User: How does this starting nanobody sit on its target, an Fe2OG dioxygenase domain-containing protein from Streptomyces?

Target: MPSSTADLALEWRESAAGVFTTDSVPTNLTDRMQRVILDSPLWAPAPFGLRAQQSVDVTRRVQQHIPRTRMTDTMLELAEYVTHAVQQAGERLLTGGAASELCVLEYQHTRSGDSFPWHRDSSPERPRCFTMVLYLPYGELRGGATQFQLAESGEPDFEVTARQGRVMLFRSELRHRGQTVSSGDKYALVANFRLRT

Nanobody: QVQLVESGGGLVQAGGSLRLSCAASGYIDSYDYMGWFRQAPGKEREGVAAMDLEDGSTLYADSVKGRFTISRDKGKNTVYLQMDSLKPEDTATYYCAAFHLREVFSGYSHWGQGTQVTVSS

Backbone model:
Amino acid sequence: MPSSTADLALEWRESAAGVFTTDSVPTNLTDRMQRVILDSPLWAPAPFGLRAQQSVDVTRRVQQHIPRTRMTDTMLELAEYVTHAVQQAGERLLTGGAASELCVLEYQHTRSGDSFPWHRDSSPERPRCFTMVLYLPYGELRGGATQFQLAESGEPDFEVTARQGRVMLFRSELRHRGQTVSSGDKYALVANFRLRT
Amino acid sequence: QVQLVESGGGLVQAGGSLRLSCAASGYIDSYDYMGWFRQAPGKEREGVAAMDLEDGSTLYADSVKGRFTISRDKGKNTVYLQMDSLKPEDTATYYCAAFHLREVFSGYSHWGQGTQVTVSS
């Protein structure tokens, strides 16, 4: 795994207020990340929304995840390499240089036909500063964009397409959702960060 | 400090109806959702219905769609669960919660004390 002397250099653009993207993650890295998670037996139902507890029935159509605690050494090493570079960018771009710490790191899988409801990753009782999503879709993905309500209109007014290898970095208080996946499989690496006290 | 108080549970025959109420005291508008979970003896707690506190949109478990309706009285900080066409399988303790979508069981949620619903065959 690359060391700090070979830190990943990424080119960011501000795609909307408080939303940054990059397509500059090396393809060989994102291809390897995809391969280590594809068809892994470690996928488990994610305890999101109305789902009370994890289920062992993997035949149900639910969002799945591999949380940090279940990752293989290779999955974790690759995830941390990308997440470290993104964390440095988030501190520079979204916190004015204030130090942050990782609080959530997981791979996610959303199947065709599934979506994710509107939410925010931060709140006064659970403060977060920024969120990272690295998209690793498999097959020809249709739908599955990350949609935002940046204005208080009640309608989605901005979206980021789930392109292979794209990283999105955004303020965790922004209201967002997962658009329905109409075909293909949406895989992603997701991280949440909070300000270091 | 948030407190949630459920009411409206009871004993009802299959095919009947009940309406649960959850009155919130304290500030809840920073939460994503307010809604209902249930737990039968020996089973895990499961989500039933929830309402997005920002836009009023609703989420339902597949097992209750078409039979249960969640609604909110914004002026009273109260959420209701209308339960129609009740089945014995709906027998459970019903809990009100104010919660964030991704971390329902992580300690950031507030829960009521629960109200018992028993559906006899």

Reply: The structures are models, and every effect on binding is a prediction from assessing them, not a measurement. Numbering is sequential along each chain.

The nanobody mainly meets target loops. Its CDR1 lies along the target's Trp118 to Glu125, while an acidic CDR2 faces Arg120 and Arg175. CDR3 reaches the target's Phe116, Pro117 and His119 and the charged Asp121, Arg126 and Arg128. Each round mutates the template, the best design so far.

User: What does Glu103Val do in CDR3?

Reply: It is expected to reduce affinity. Glu103 forms salt bridges with the target's Arg126 and Arg128, whereas valine only rests against Arg126, and the pose shifts. This basic patch probably needs a negative partner, so glutamate stays.

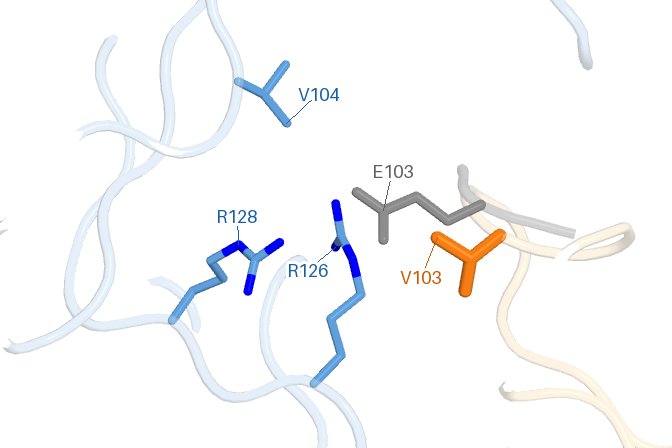
Glu103Val near target Val104, Arg126 and Arg128, with the old side chain gray, the new one orange and target residues blue. The close-ups each come from a single predicted structure, whose polar contacts are dashed; the text counts only contacts that most of the models share.

User: And Tyr33Phe in CDR1 with Leu59Val in CDR2?

Reply: The pair ranks far lower, with no reliable pose. Phenylalanine lacks the hydroxyl Tyr33 offers for its hydrogen bond to the target's Trp118 backbone. Valine is shorter than Leu59, which lies against the target's Leu50 and Pro117. Either loss could matter.

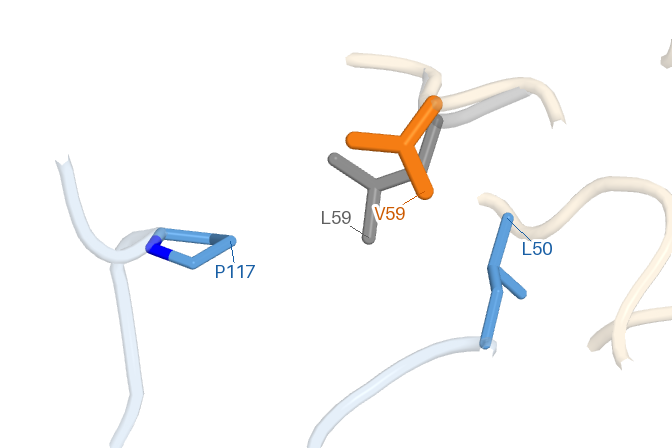
Leu59Val laid onto the template's pose, with target Leu50 and Pro117.

User: What about Tyr33Arg with Tyr108Gln in CDR3?

Reply: Predicted binding is much weaker, and the nanobody's placement is uncertain. The mutations replace both the Trp118 hydrogen-bond partner and a ring lying against the target's Glu125 and Arg126. Flexible polar chains may be poor substitutes, though their effects cannot be separated.

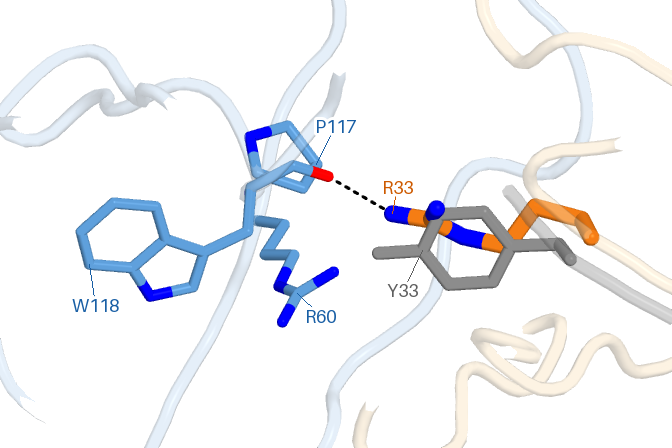
Tyr33Arg with target Arg60, Pro117 and Trp118.

User: How does Asp32Arg in CDR1 fare?

Reply: It is predicted to destabilize the complex greatly. Asp32 touches the target's His119, while the mutant has no dependable pose. A long, positive side chain may be unwelcome near the target's Arg120 and Arg175.

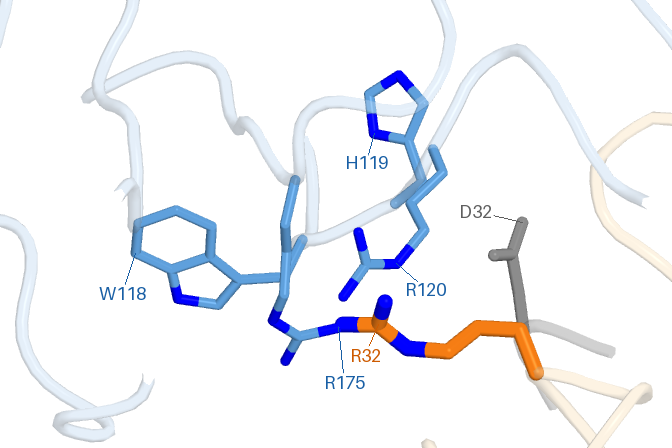
Asp32Arg laid onto the template's pose, with target Trp118, His119, Arg120 and Arg175.

User: What happens with Glu54Met in CDR2?

Reply: Predicted binding is reduced. Methionine still touches the target's Arg175 but gives up glutamate's salt bridges to it and Arg120. The pose shifts, and the nanobody's His100 loses its hydrogen bond to target Glu125. Contact without the charge seems insufficient.

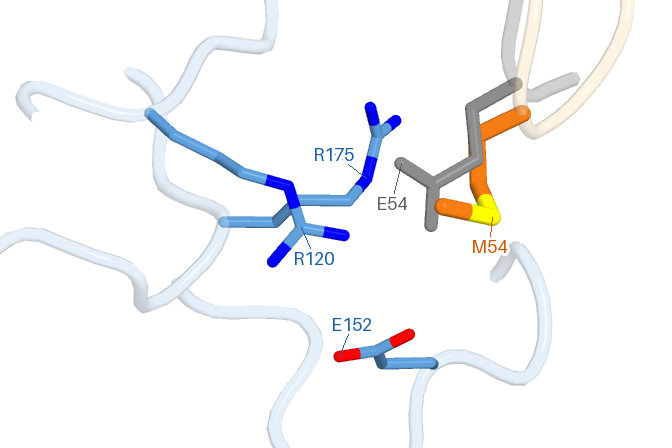
Glu54Met with target Arg120, Glu152 and Arg175.

User: And His100Asn in CDR3?

Reply: It ranks much lower. His100 hydrogen-bonds to the target's Ser123 and Glu125 and nestles against Glu125 and Arg126. Asparagine can also hydrogen-bond, so the ring's reach and shape may matter, but no trustworthy pose emerges to confirm this. The starting design remains the template.

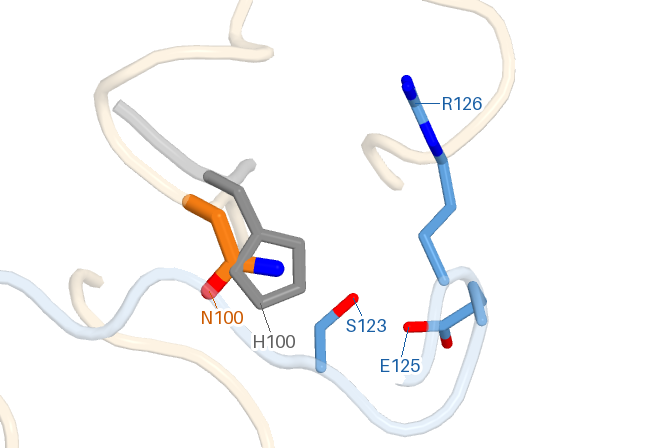
His100Asn with target Ser123, Glu125 and Arg126.

User: What about Asp29Ser and Tyr31His in CDR1, plus Gly107Asp in CDR3?

Reply: Together they are expected to enhance affinity, and they enter the template. Where Tyr31 leaned on the target's Glu125, histidine meets Arg120 and hydrogen-bonds to the Ser122 backbone. Ser29 grazes the target's Ser123 and Pro124, where aspartate had no steady contact, and position 107 has none before or after.

As the pose shifts, the nanobody's Ser30 leaves target Pro124, its His100 trades a hydrogen bond to Glu125 for one to the Arg120 backbone, and its Asp32 comes close to the like-charged Glu125. His31 is a plausible contributor, but no mutation is isolated.

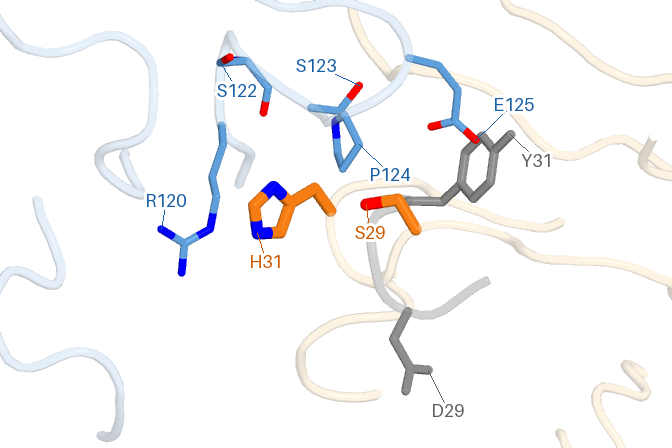
Tyr31His and Asp29Ser with target Arg120, Ser122, Ser123, Pro124 and Glu125.

User: What do Asp52Gly and Leu59Ala do in CDR2?

Reply: Predicted binding is far weaker, so both are dropped. Glycine loses the salt bridge to the target's Arg175, and alanine keeps Leu50 but no longer reaches Pro117. The nanobody's Arg102 also leaves target His119. Small gains by its His31 and Asp55 apparently cannot compensate.

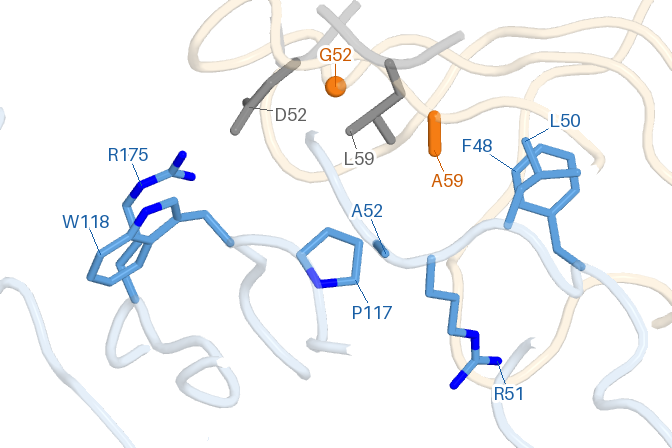
Leu59Ala and Asp52Gly with target residues including Leu50, Pro117 and Arg175.

User: And Glu54Arg?

Reply: It is expected to reduce affinity sharply, and no pose is reliable. Glu54 sits near the target's acidic Glu152 but pairs with Arg120 and Arg175, which would probably repel arginine. Together with the methionine result, this argues for keeping the negative charge.

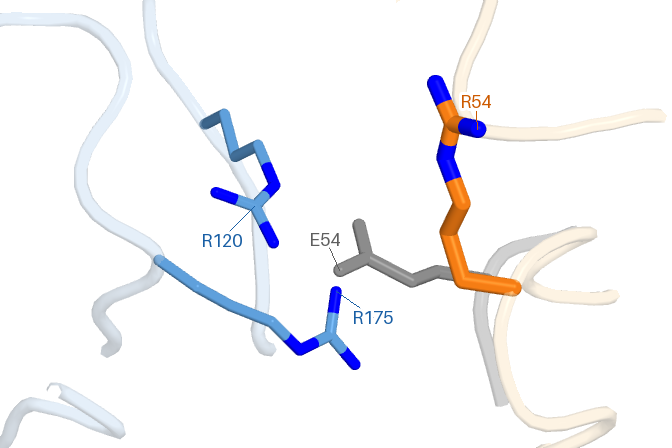
Glu54Arg laid onto the template's pose, with target Arg120 and Arg175.

User: How about Leu101Ile with Arg102Gly in CDR3?

Reply: This pair ranks higher and is carried forward. Isoleucine keeps leucine's contacts with the target's Phe48, Phe116, Pro117 and His119. Glycine only brushes Phe116, giving up arginine's contact with His119 and its salt bridge to Asp121. The pose shifts, perhaps because the loop settles differently, but the contacts do not explain the gain.

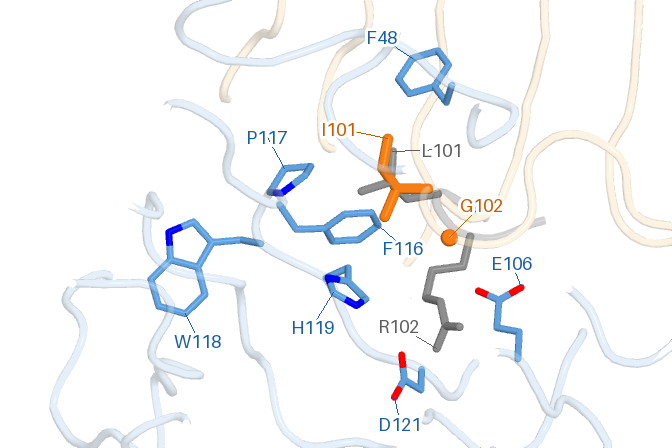
Leu101Ile and Arg102Gly with target residues including Phe48, Phe116, Pro117, His119 and Asp121.

User: What does Asp32Gln do?

Reply: It is predicted to stabilize the complex and joins the template. Aspartate sat near the target's negative Glu125, whereas neutral glutamine lies against it and hydrogen-bonds to it. The nanobody's Ser29 gains hydrogen bonds to Glu125 and contact with Pro124, although its His100 loses bonds to target Arg126 and the Arg120 backbone. Glutamine probably relieves repulsion without bringing the bulk and positive charge of arginine.

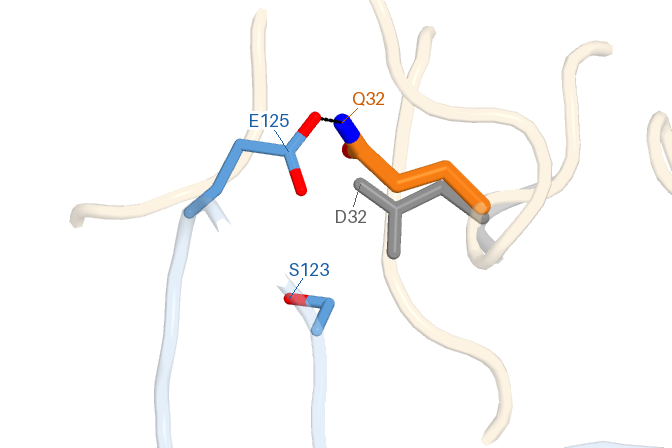
Asp32Gln with target Ser123 and Glu125.

User: And His31Tyr with Glu103Ser?

Reply: Predicted binding is greatly reduced, so neither stays. Tyrosine finds no steady contact, losing histidine's hold on the target's Arg120, Ser122, Ser123 and Pro124. Serine exchanges the salt bridges to Arg126 and Arg128 for a hydrogen bond to target Glu106. In the shifted pose, the nanobody's Ser30 replaces Ser29 at target Pro124 and Glu125. Both mutations may contribute.

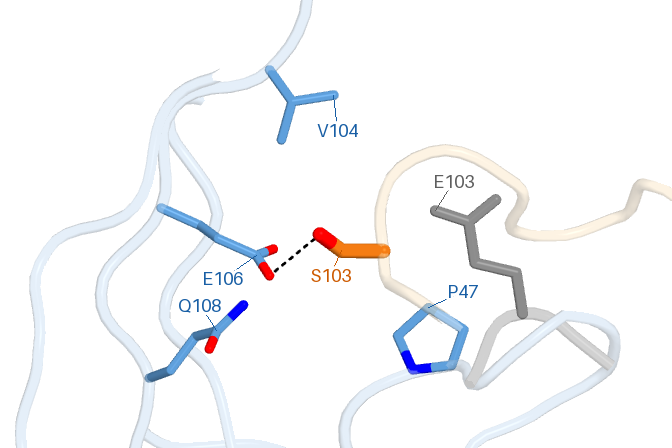
Glu103Ser, with the old binder laid onto the new pose, near target Pro47, Val104, Glu106 and Gln108.

User: What about Tyr33Asn, Glu54Pro and Glu103Leu together?

Reply: They rank far lower, without a credible pose, and are discarded. They replace the nanobody's partner for the Trp118 backbone and remove its acids facing target Arg120, Arg175, Arg126 and Arg128. Proline may also constrain CDR2, but no single cause can be assigned.

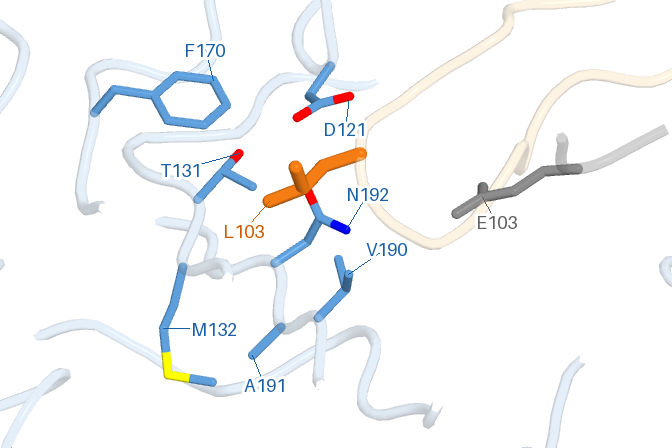
Glu103Leu laid onto the template's pose, with target residues including Asp121, Thr131 and Phe170.

User: How does Tyr108Leu fare?

Reply: Predicted binding is weaker, so tyrosine stays. Tyr108 covers the target's Glu125 and Arg126, while leucine reaches only Arg126. The nanobody's His100 gains contact with Glu125, but its Ser29 loses both Glu125 and Pro124. Tyrosine may help hold this loop against CDR1.

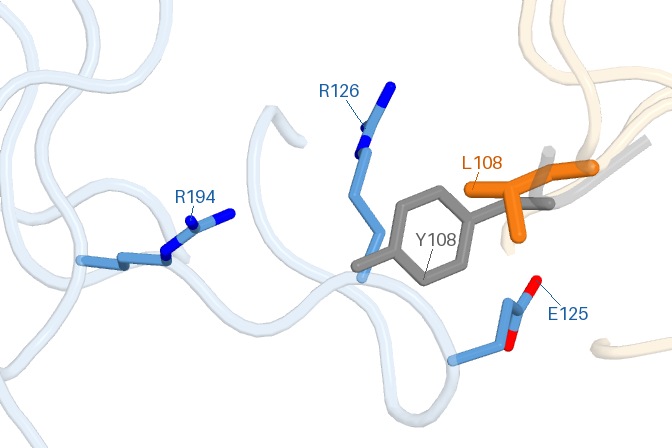
Tyr108Leu with target Glu125, Arg126 and Arg194.

User: And Tyr108Trp?

Reply: It ranks lower than the template. Tryptophan keeps both Glu125 and Arg126, and the nanobody's His100 and Phe105 gain contacts with target Glu125 and Pro47, respectively. Yet Ser29 loses the same contacts as with leucine, suggesting that tyrosine's particular fit matters more than ring size.

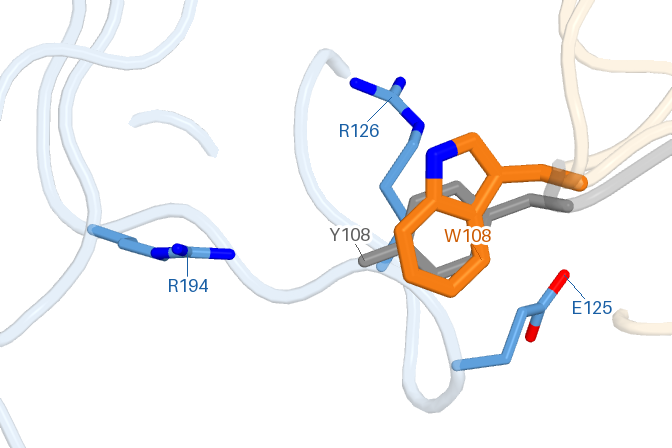
Tyr108Trp with target Glu125, Arg126 and Arg194.

User: Which design comes out best?

Reply: The template carrying Asp29Ser, Tyr31His, Asp32Gln, Leu101Ile, Arg102Gly and Gly107Asp ranks far higher than the start, with a confidently predicted interface.

Final design: QVQLVESGGGLVQAGGSLRLSCAASGYISSHQYMGWFRQAPGKEREGVAAMDLEDGSTLYADSVKGRFTISRDKGKNTVYLQMDSLKPEDTATYYCAAFHIGEVFSDYSHWGQGTQVTVSS

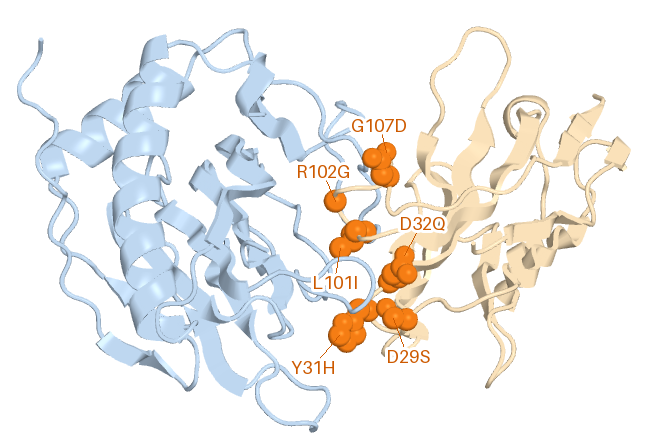
The whole final complex, with the target pale blue, the nanobody pale orange and side chains that differ from the start as orange spheres.

User: So what does this target want from a binder?

Reply: The predictions favor acids opposite its arginines: nanobody Asp52, Glu54 and Asp55 around Arg175, with Glu54 also reaching Arg120, and Glu103 at Arg126 and Arg128. Along the target's Ser122 to Arg126, they favor the nanobody's polar Ser29, His31, Gln32 and His100, alongside Tyr108.

Hydrophobic side chains suit the remaining surface, with nanobody Leu59 against Leu50 and Pro117, Ile101 against Phe116, Pro117 and His119, and Phe37, Phe99 and Val104 around the target's Phe48. Position 102 needs no salt bridge when glycine accompanies Ile101. Tyr33, bonded to the target's Trp118 backbone, looks worth keeping, although it and Leu59 change only in combinations.

The predictions disfavor removing the acid at nanobody position 54 or 103, placing arginine at 32 or 54, shrinking His100 to asparagine, and replacing Tyr108 with leucine or tryptophan.